The target was a (2Fe-2S)-binding protein from Actinomycetes.

Target sequence: MAHVLRQVTEDLILIAMGGRRVLAQADCPHRGGRLLFSHVNERTLRISCPLHLSSFDIVDGKVASGPACDPLRIHAVLPEEGELP

Starting nanobody, numbered sequentially along the chain: QVQLQESGGGLVQAGGSLRLSCAASGGTSSILRMAWFRQAPGKAREFAAGIIPVIDRIDYEDSVKGRFTISRDNAKNTMYLQMNSLKPEDTAVYYCAAQLIEGQLGYNRESAFDYWGKGTQVTVSS

Computed backbone of the complex, before any changes:
Amino acid sequence: MAHVLRQVTEDLILIAMGGRRVLAQADCPHRGGRLLFSHVNERTLRISCPLHLSSFDIVDGKVASGPACDPLRIHAVLPEEGELP
Amino acid sequence: QVQLQESGGGLVQAGGSLRLSCAASGGTSSILRMAWFRQAPGKAREFAAGIIPVIDRIDYEDSVKGRFTISRDNAKNTMYLQMNSLKPEDTAVYYCAAQLIEGQLGYNRESAFDYWGKGTQVTVSS
């Protein structure tokens, strides 16, 4: 039930899925597509930009498929709810 | 679940200073962002300053930049707003607000913030 995309600021998005919660850049590094409107694959932990379908691993930001060449900037990996490191 | 309690408001002469505190309790590990909003008489509530601790991000509204400083004490789950060089225009009820990591229902432009304090009155006399 199991994913959340939430705009935090103009330039930051929260991605929560598959037990992971990350704070990332809100715009696709390829050409600025709004990641808030992305398709997600919870099984592979990937987010796909709606404009040109670049996809990224949400944990480390690596490009999973193009056309993007630059990784998605991951600003933080957040602890699980109810637990602080 | 999260409870927010403001303190430190009061009456001060123009040019003076006040320090507001917001103590957070309850499910505080779920808080992503904390902010101060203010509502002057007859006006909409507006953002003044906010902090996202996990990335050390601080944002200020232009009218308070340089005069207000937001900070926090992680050990006490307390956010502060140091207000210097106060002007009569700063007169407002100041609210502490918290945005959860996985928040729910929002309320319009303030809708990103899930929990709100009761507010503390700041009055700046000329």

None of these binders was made or assayed, so every structure and binding effect is a prediction.

Once E102D/L105P was introduced in CDR3, the nanobody became a tighter binder in the model, and this variant became the template. Shortening E102 to aspartate gave up packing against target R21 and left a negative charge near target E81. Position 105 made no lasting contact either way. Binder R57 and Q99 newly reached target L12 and V8, respectively, but neither replacement could be credited alone.

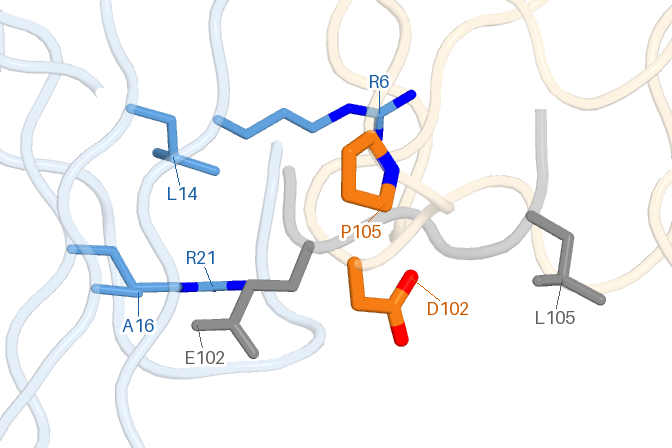
E102D/L105P with target R6, L14, A16 and R21, showing old side chains in gray, new ones in orange and target residues in blue. Each close-up shows one of several predicted models, with close polar atoms joined by dashes; the text follows the consensus of the predictions, so the two can differ.

Judged against that template, Q99L/A112Y in CDR3 conferred improved predicted binding and was carried forward. L99 offered a nonpolar side chain to the same target residues as the glutamine, R6 and V8. Y112 kept the backbone hydrogen bond to R6 and added contacts along the target strand from Q7 to T9. Fuller coverage of this strand may have helped.

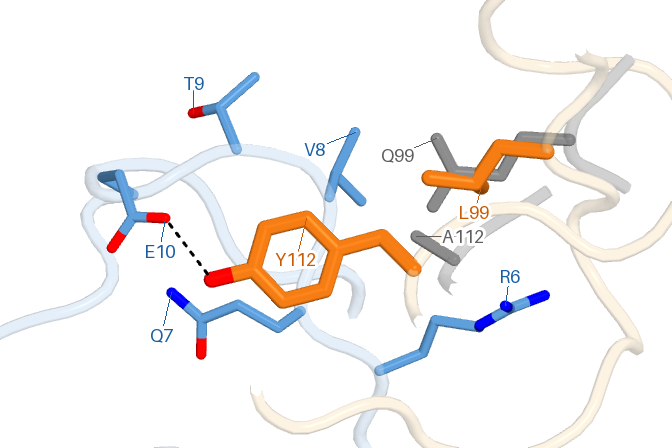
Q99L/A112Y beside target residues R6 to E10.

With G106T/Y112D in CDR3, the target was expected to be held about equally tightly, so the template stayed. T106 lost the glycine's marginal contacts. D112 kept the backbone bond to target R6 but shed the ring's contacts with Q7, V8 and T9, suggesting that these were not essential.

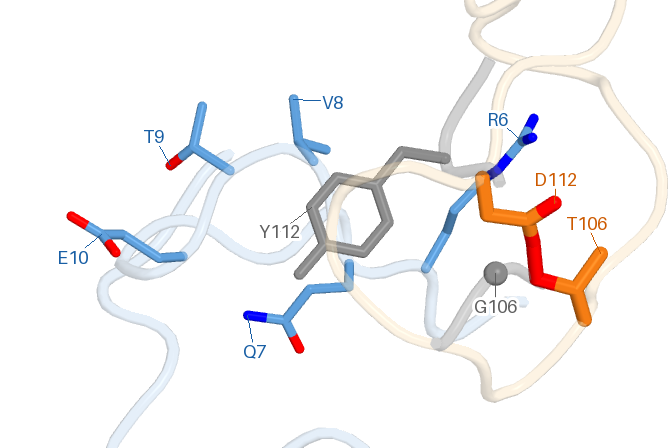
G106T/Y112D beside target residues R6 to E10.

Edited by Q104Y in CDR3, the nanobody was predicted to bind about as strongly, and the template was unchanged. A backbone hydrogen bond to target R6 gave way to a glancing contact, apparently at little cost.

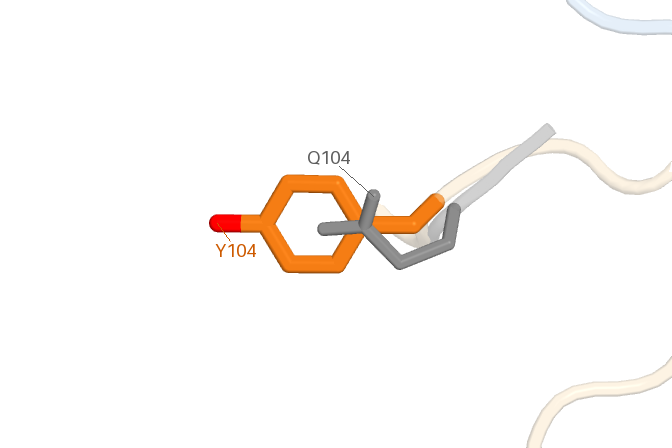
Q104Y, with no target residue near enough to be drawn.

The L99A/Y112R variant, set against the template, was a weaker binder in the model and was dropped. The small A99 lost target V8 and only grazed R6. R112 still met Q7 and formed a salt bridge with target E10, but lost the backbone bond to R6. The new charge pair seemingly could not offset the poorer fit along the strand.

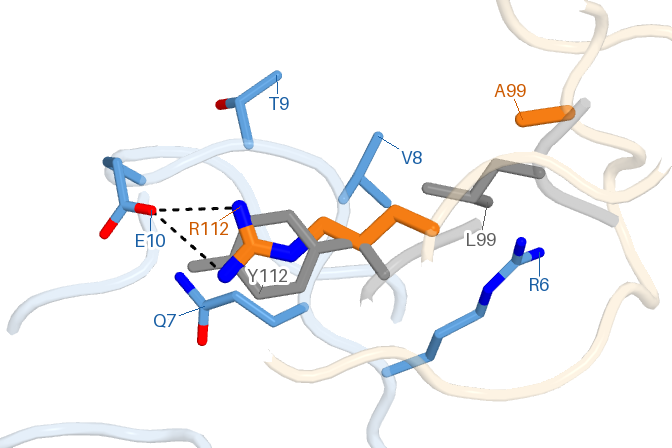
L99A/Y112R beside target residues R6 to E10.

Once L99E was introduced alone, the nanobody became a far weaker predicted binder, and leucine was retained. The glutamate formed a salt bridge with target R6 but lost V8, while CDR1 lost contacts with target E83 and L84. A charge was probably a poor substitute for leucine beside the nonpolar V8.

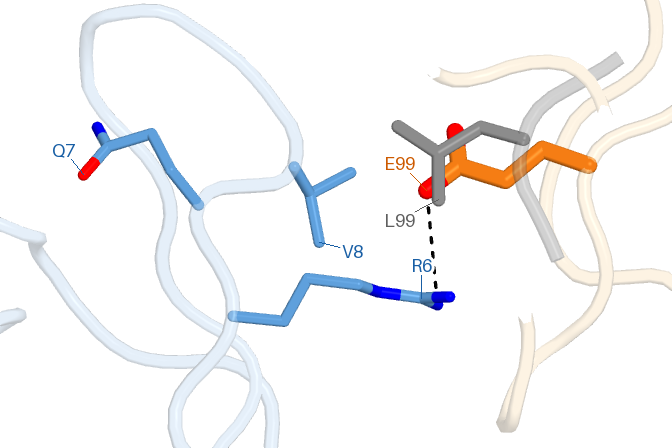
L99E with target R6, Q7 and V8.

Judged against the template, I55E/R57H in CDR2 conferred diminished computed binding and was set aside. E55 left the hydrophobic target L23 for A76. H57 still lay against target L12 but lost the arginine's salt bridge with D11. Either loss could have accounted for the result.

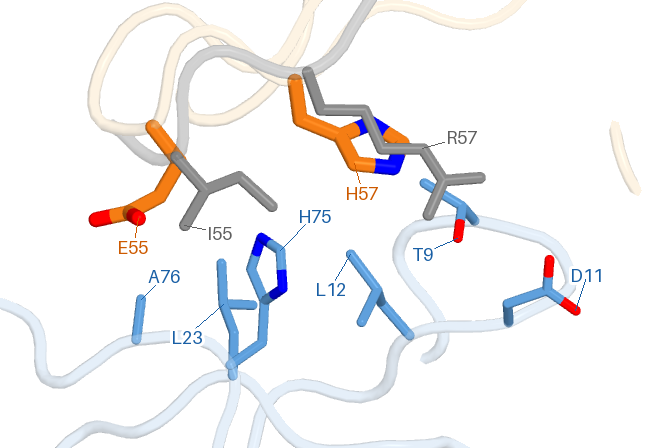
I55E/R57H with target D11, L12, L23, H75 and A76.

With I101R in CDR3, the target was expected to be held more tightly, and this step supplied the new template. The isoleucine had rested against target L14 and R21. The arginine made a backbone hydrogen bond to R21, lay along R21, P79, E81 and L84, and hydrogen-bonded to the backbone of P79 and G82. Its reach and its hydrogen-bond donors seemed to suit this acidic target loop well enough to outweigh the like charge of R21.

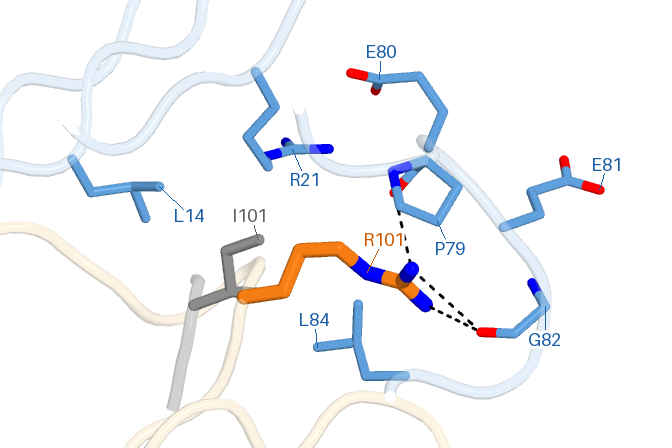
I101R with target L14, R21, P79 to G82 and L84.

Edited by R101G/D114I in CDR3, the nanobody was predicted to bind far less strongly, and both replacements were discarded. G101 kept only the backbone bond to target R21, and I114 could not reproduce the aspartate's salt bridge with target R6. Two polar anchors went together, so their shares of the loss were unclear.

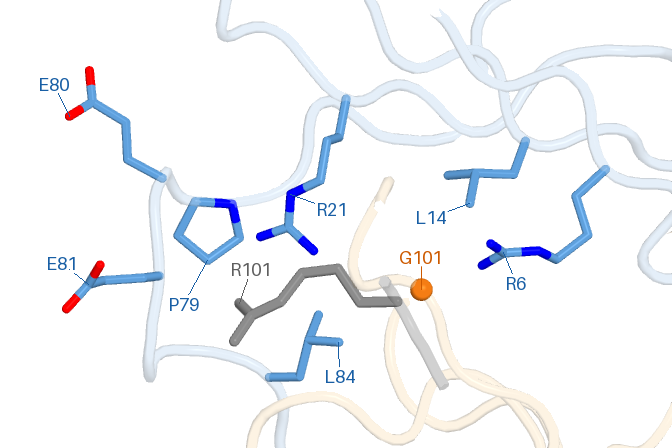
R101G with target R21, P79, E80, E81 and L84.

The L100T/R101E variant was a weaker modelled binder than the template and was not kept. In CDR3, T100 preserved the backbone bond to target R6. E101 met target L14 and formed a salt bridge with R21, but abandoned the loop from P79 to L84, where CDR1 also lost contacts. Engaging that loop appeared to matter more than pairing with R21.

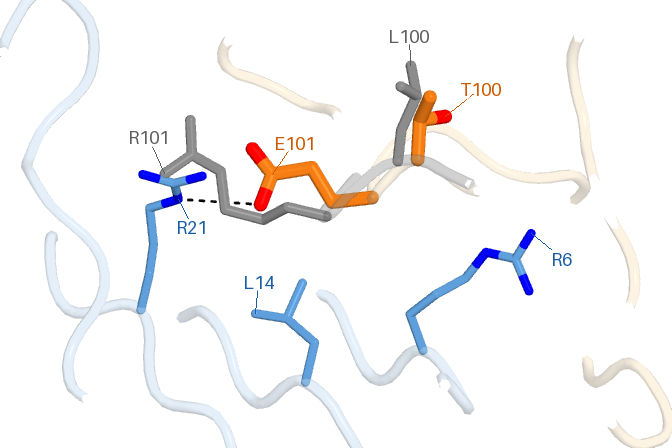
L100T/R101E with target R6, L14 and R21, the old binder laid onto the new pose.

Once I55H/D102L was introduced, predicted binding became far weaker, and the template stood. In CDR2, I55 had nestled against target L23 and H75, while D102 in CDR3 had only brushed R21. The variant could not be placed reliably, so a mismatch between the more polar histidine and L23 remained a conjecture.

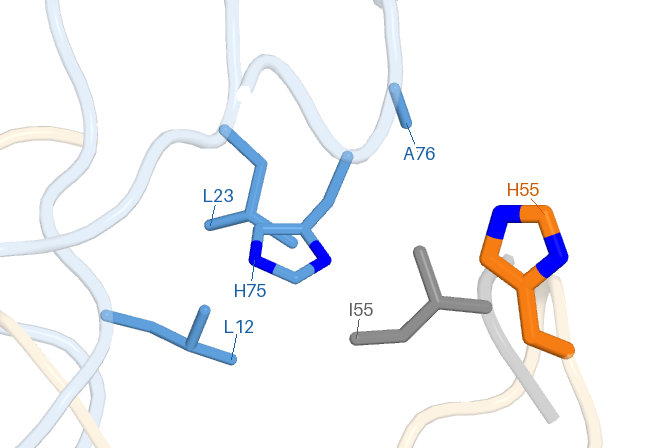
I55H with target L12, L23, H75 and A76, the variant laid onto the earlier design's pose.

Judged against the template, I55F/L100V conferred greatly diminished predicted binding and was also dropped. No dependable binding geometry emerged. Both replacements stayed hydrophobic, so shape may have mattered: a ring could have crowded target L23 and H75, or valine could have disturbed the backbone bond from position 100 to target R6.

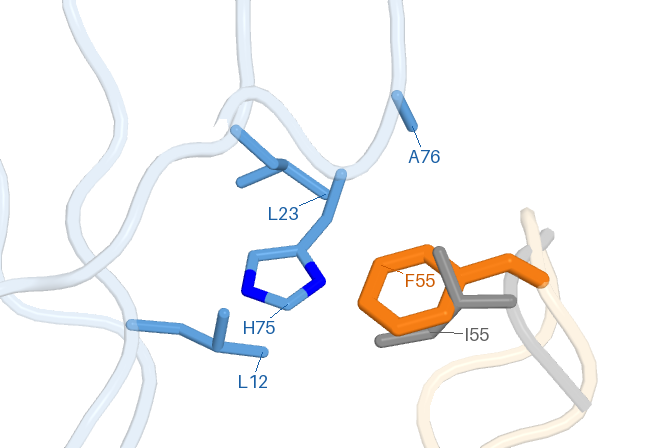
I55F with target L12, L23, H75 and A76.

With L32V/L99Q, the target was expected to be held far more weakly, and the template remained. L32 in CDR1 had touched target V8, L78 and L84, and L99 had covered R6 and V8. The new arrangement was uncertain, but a shorter side chain and a more polar one plausibly weakened this hydrophobic cluster.

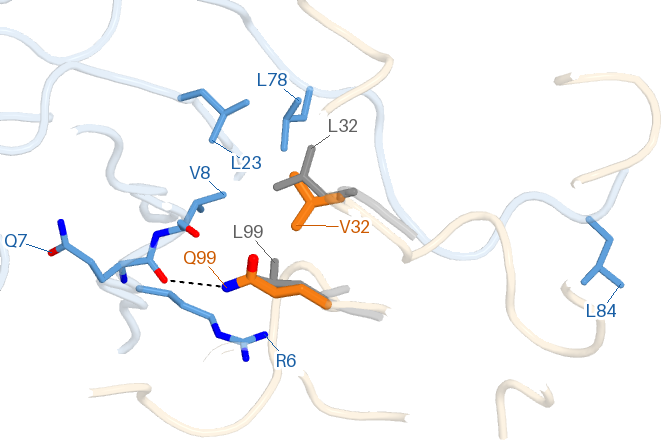
L32V/L99Q with target R6, V8, L23, L78 and L84.

Edited by L32W/R33L in CDR1, the nanobody was predicted to bind far less strongly, so neither replacement was adopted. The model found no trustworthy placement. Tryptophan may have been too bulky for the leucine's site, and L33 lacked the side-chain donors with which arginine, lying against target T9, had bonded to the backbone of V8.

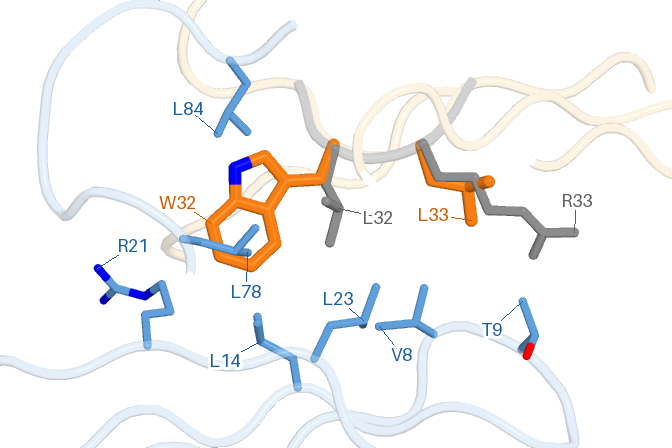
L32W/R33L with target V8, T9, L78 and L84, the variant laid onto the earlier design's pose.

The S29G/G106E variant, set against the template, was a stronger predicted binder and took its place. G29 in CDR1 kept the backbone-to-backbone hydrogen bond with target L84 but lost the serine's contact with E83. Position 106 in CDR3 had no persistent contact before or after, and binder L32 lost target V8. The contacts did not explain the gain.

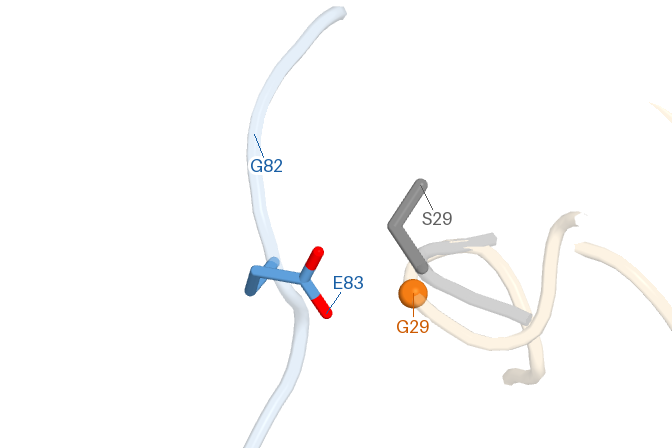
S29G beside target G82 and E83.

Once L32K/F113D was introduced, the nanobody became a far weaker binder in the model, and the template was kept. L32 had sat against target L78 and L84, an unpromising place for a charge. F113 in CDR3 had only skimmed target R6, though it might have supported its own loop. Without a reliable complex, the cause stayed open.

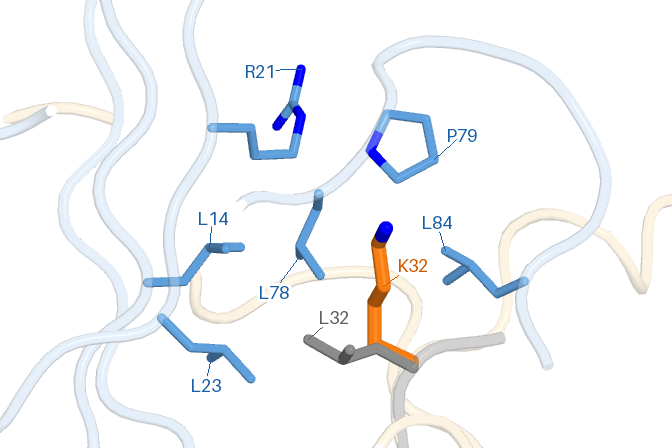
L32K with target L23, L78, P79 and L84, the variant laid onto the earlier design's pose.

Judged against the template, I31T/P53L conferred greatly diminished computed binding and was not retained. Position 31 in CDR1 and position 53 in CDR2 only grazed target L84 and P85, respectively, before and after. Yet binder G29 lost its bond to L84, L32 lost target L78, and I55 lost target L23. The original residues may have held their loops in shape.

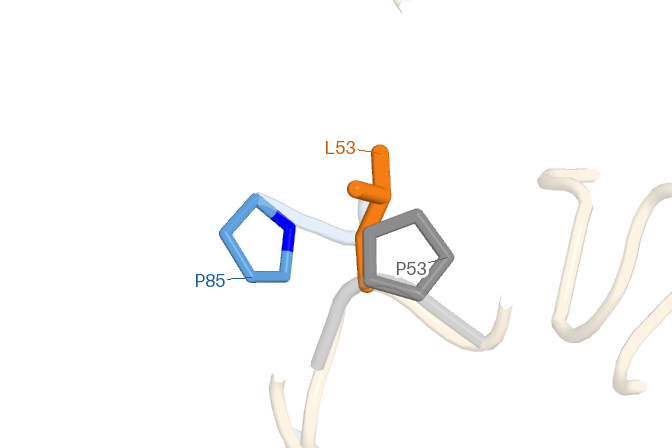
P53L beside target P85.

The best design overall carried S29G/Q99L/I101R/E102D/L105P/G106E/A112Y. It was predicted to bind far better than the starting nanobody, with a confidently modelled interface.

Final sequence: QVQLQESGGGLVQAGGSLRLSCAASGGTGSILRMAWFRQAPGKAREFAAGIIPVIDRIDYEDSVKGRFTISRDNAKNTMYLQMNSLKPEDTAVYYCAALLRDGQPEYNRESYFDYWGKGTQVTVSS

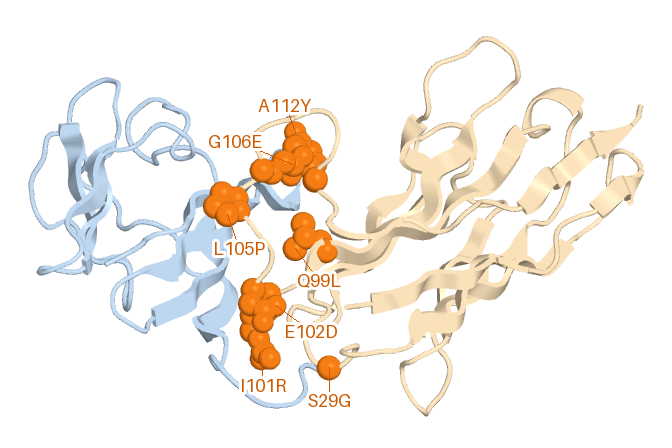
The final complex, with the target in pale blue, the binder in pale orange and the side chains that differ from the start as orange spheres.

The predictions favored a binder that engaged three parts of this target. Along the strand from R6 to T9, they favored leucine at binder position 99 against V8, an acid at 114 paired with R6, and arginine at 33 bonded to the V8 backbone. Position 112 supplied a backbone bond to R6, and its tyrosine appeared more replaceable.

On the surface formed by target L23, H75, L78, L84 and P85, they favored the aliphatic binder residues L32, V54 and I55, with R57 nearby pairing with target D11. At the target loop from P79 to L84, they favored arginine at 101 reaching backbone oxygens, along with a backbone bond from binder G29 to L84.

The clearest thing to avoid was an acid at 99. Variants that removed R101, changed the size or polarity of L32 or I55, or altered I31 and P53 also fared worse, although these were tested only as paired replacements. New salt bridges did not rescue designs that lost packing or hydrogen bonds elsewhere.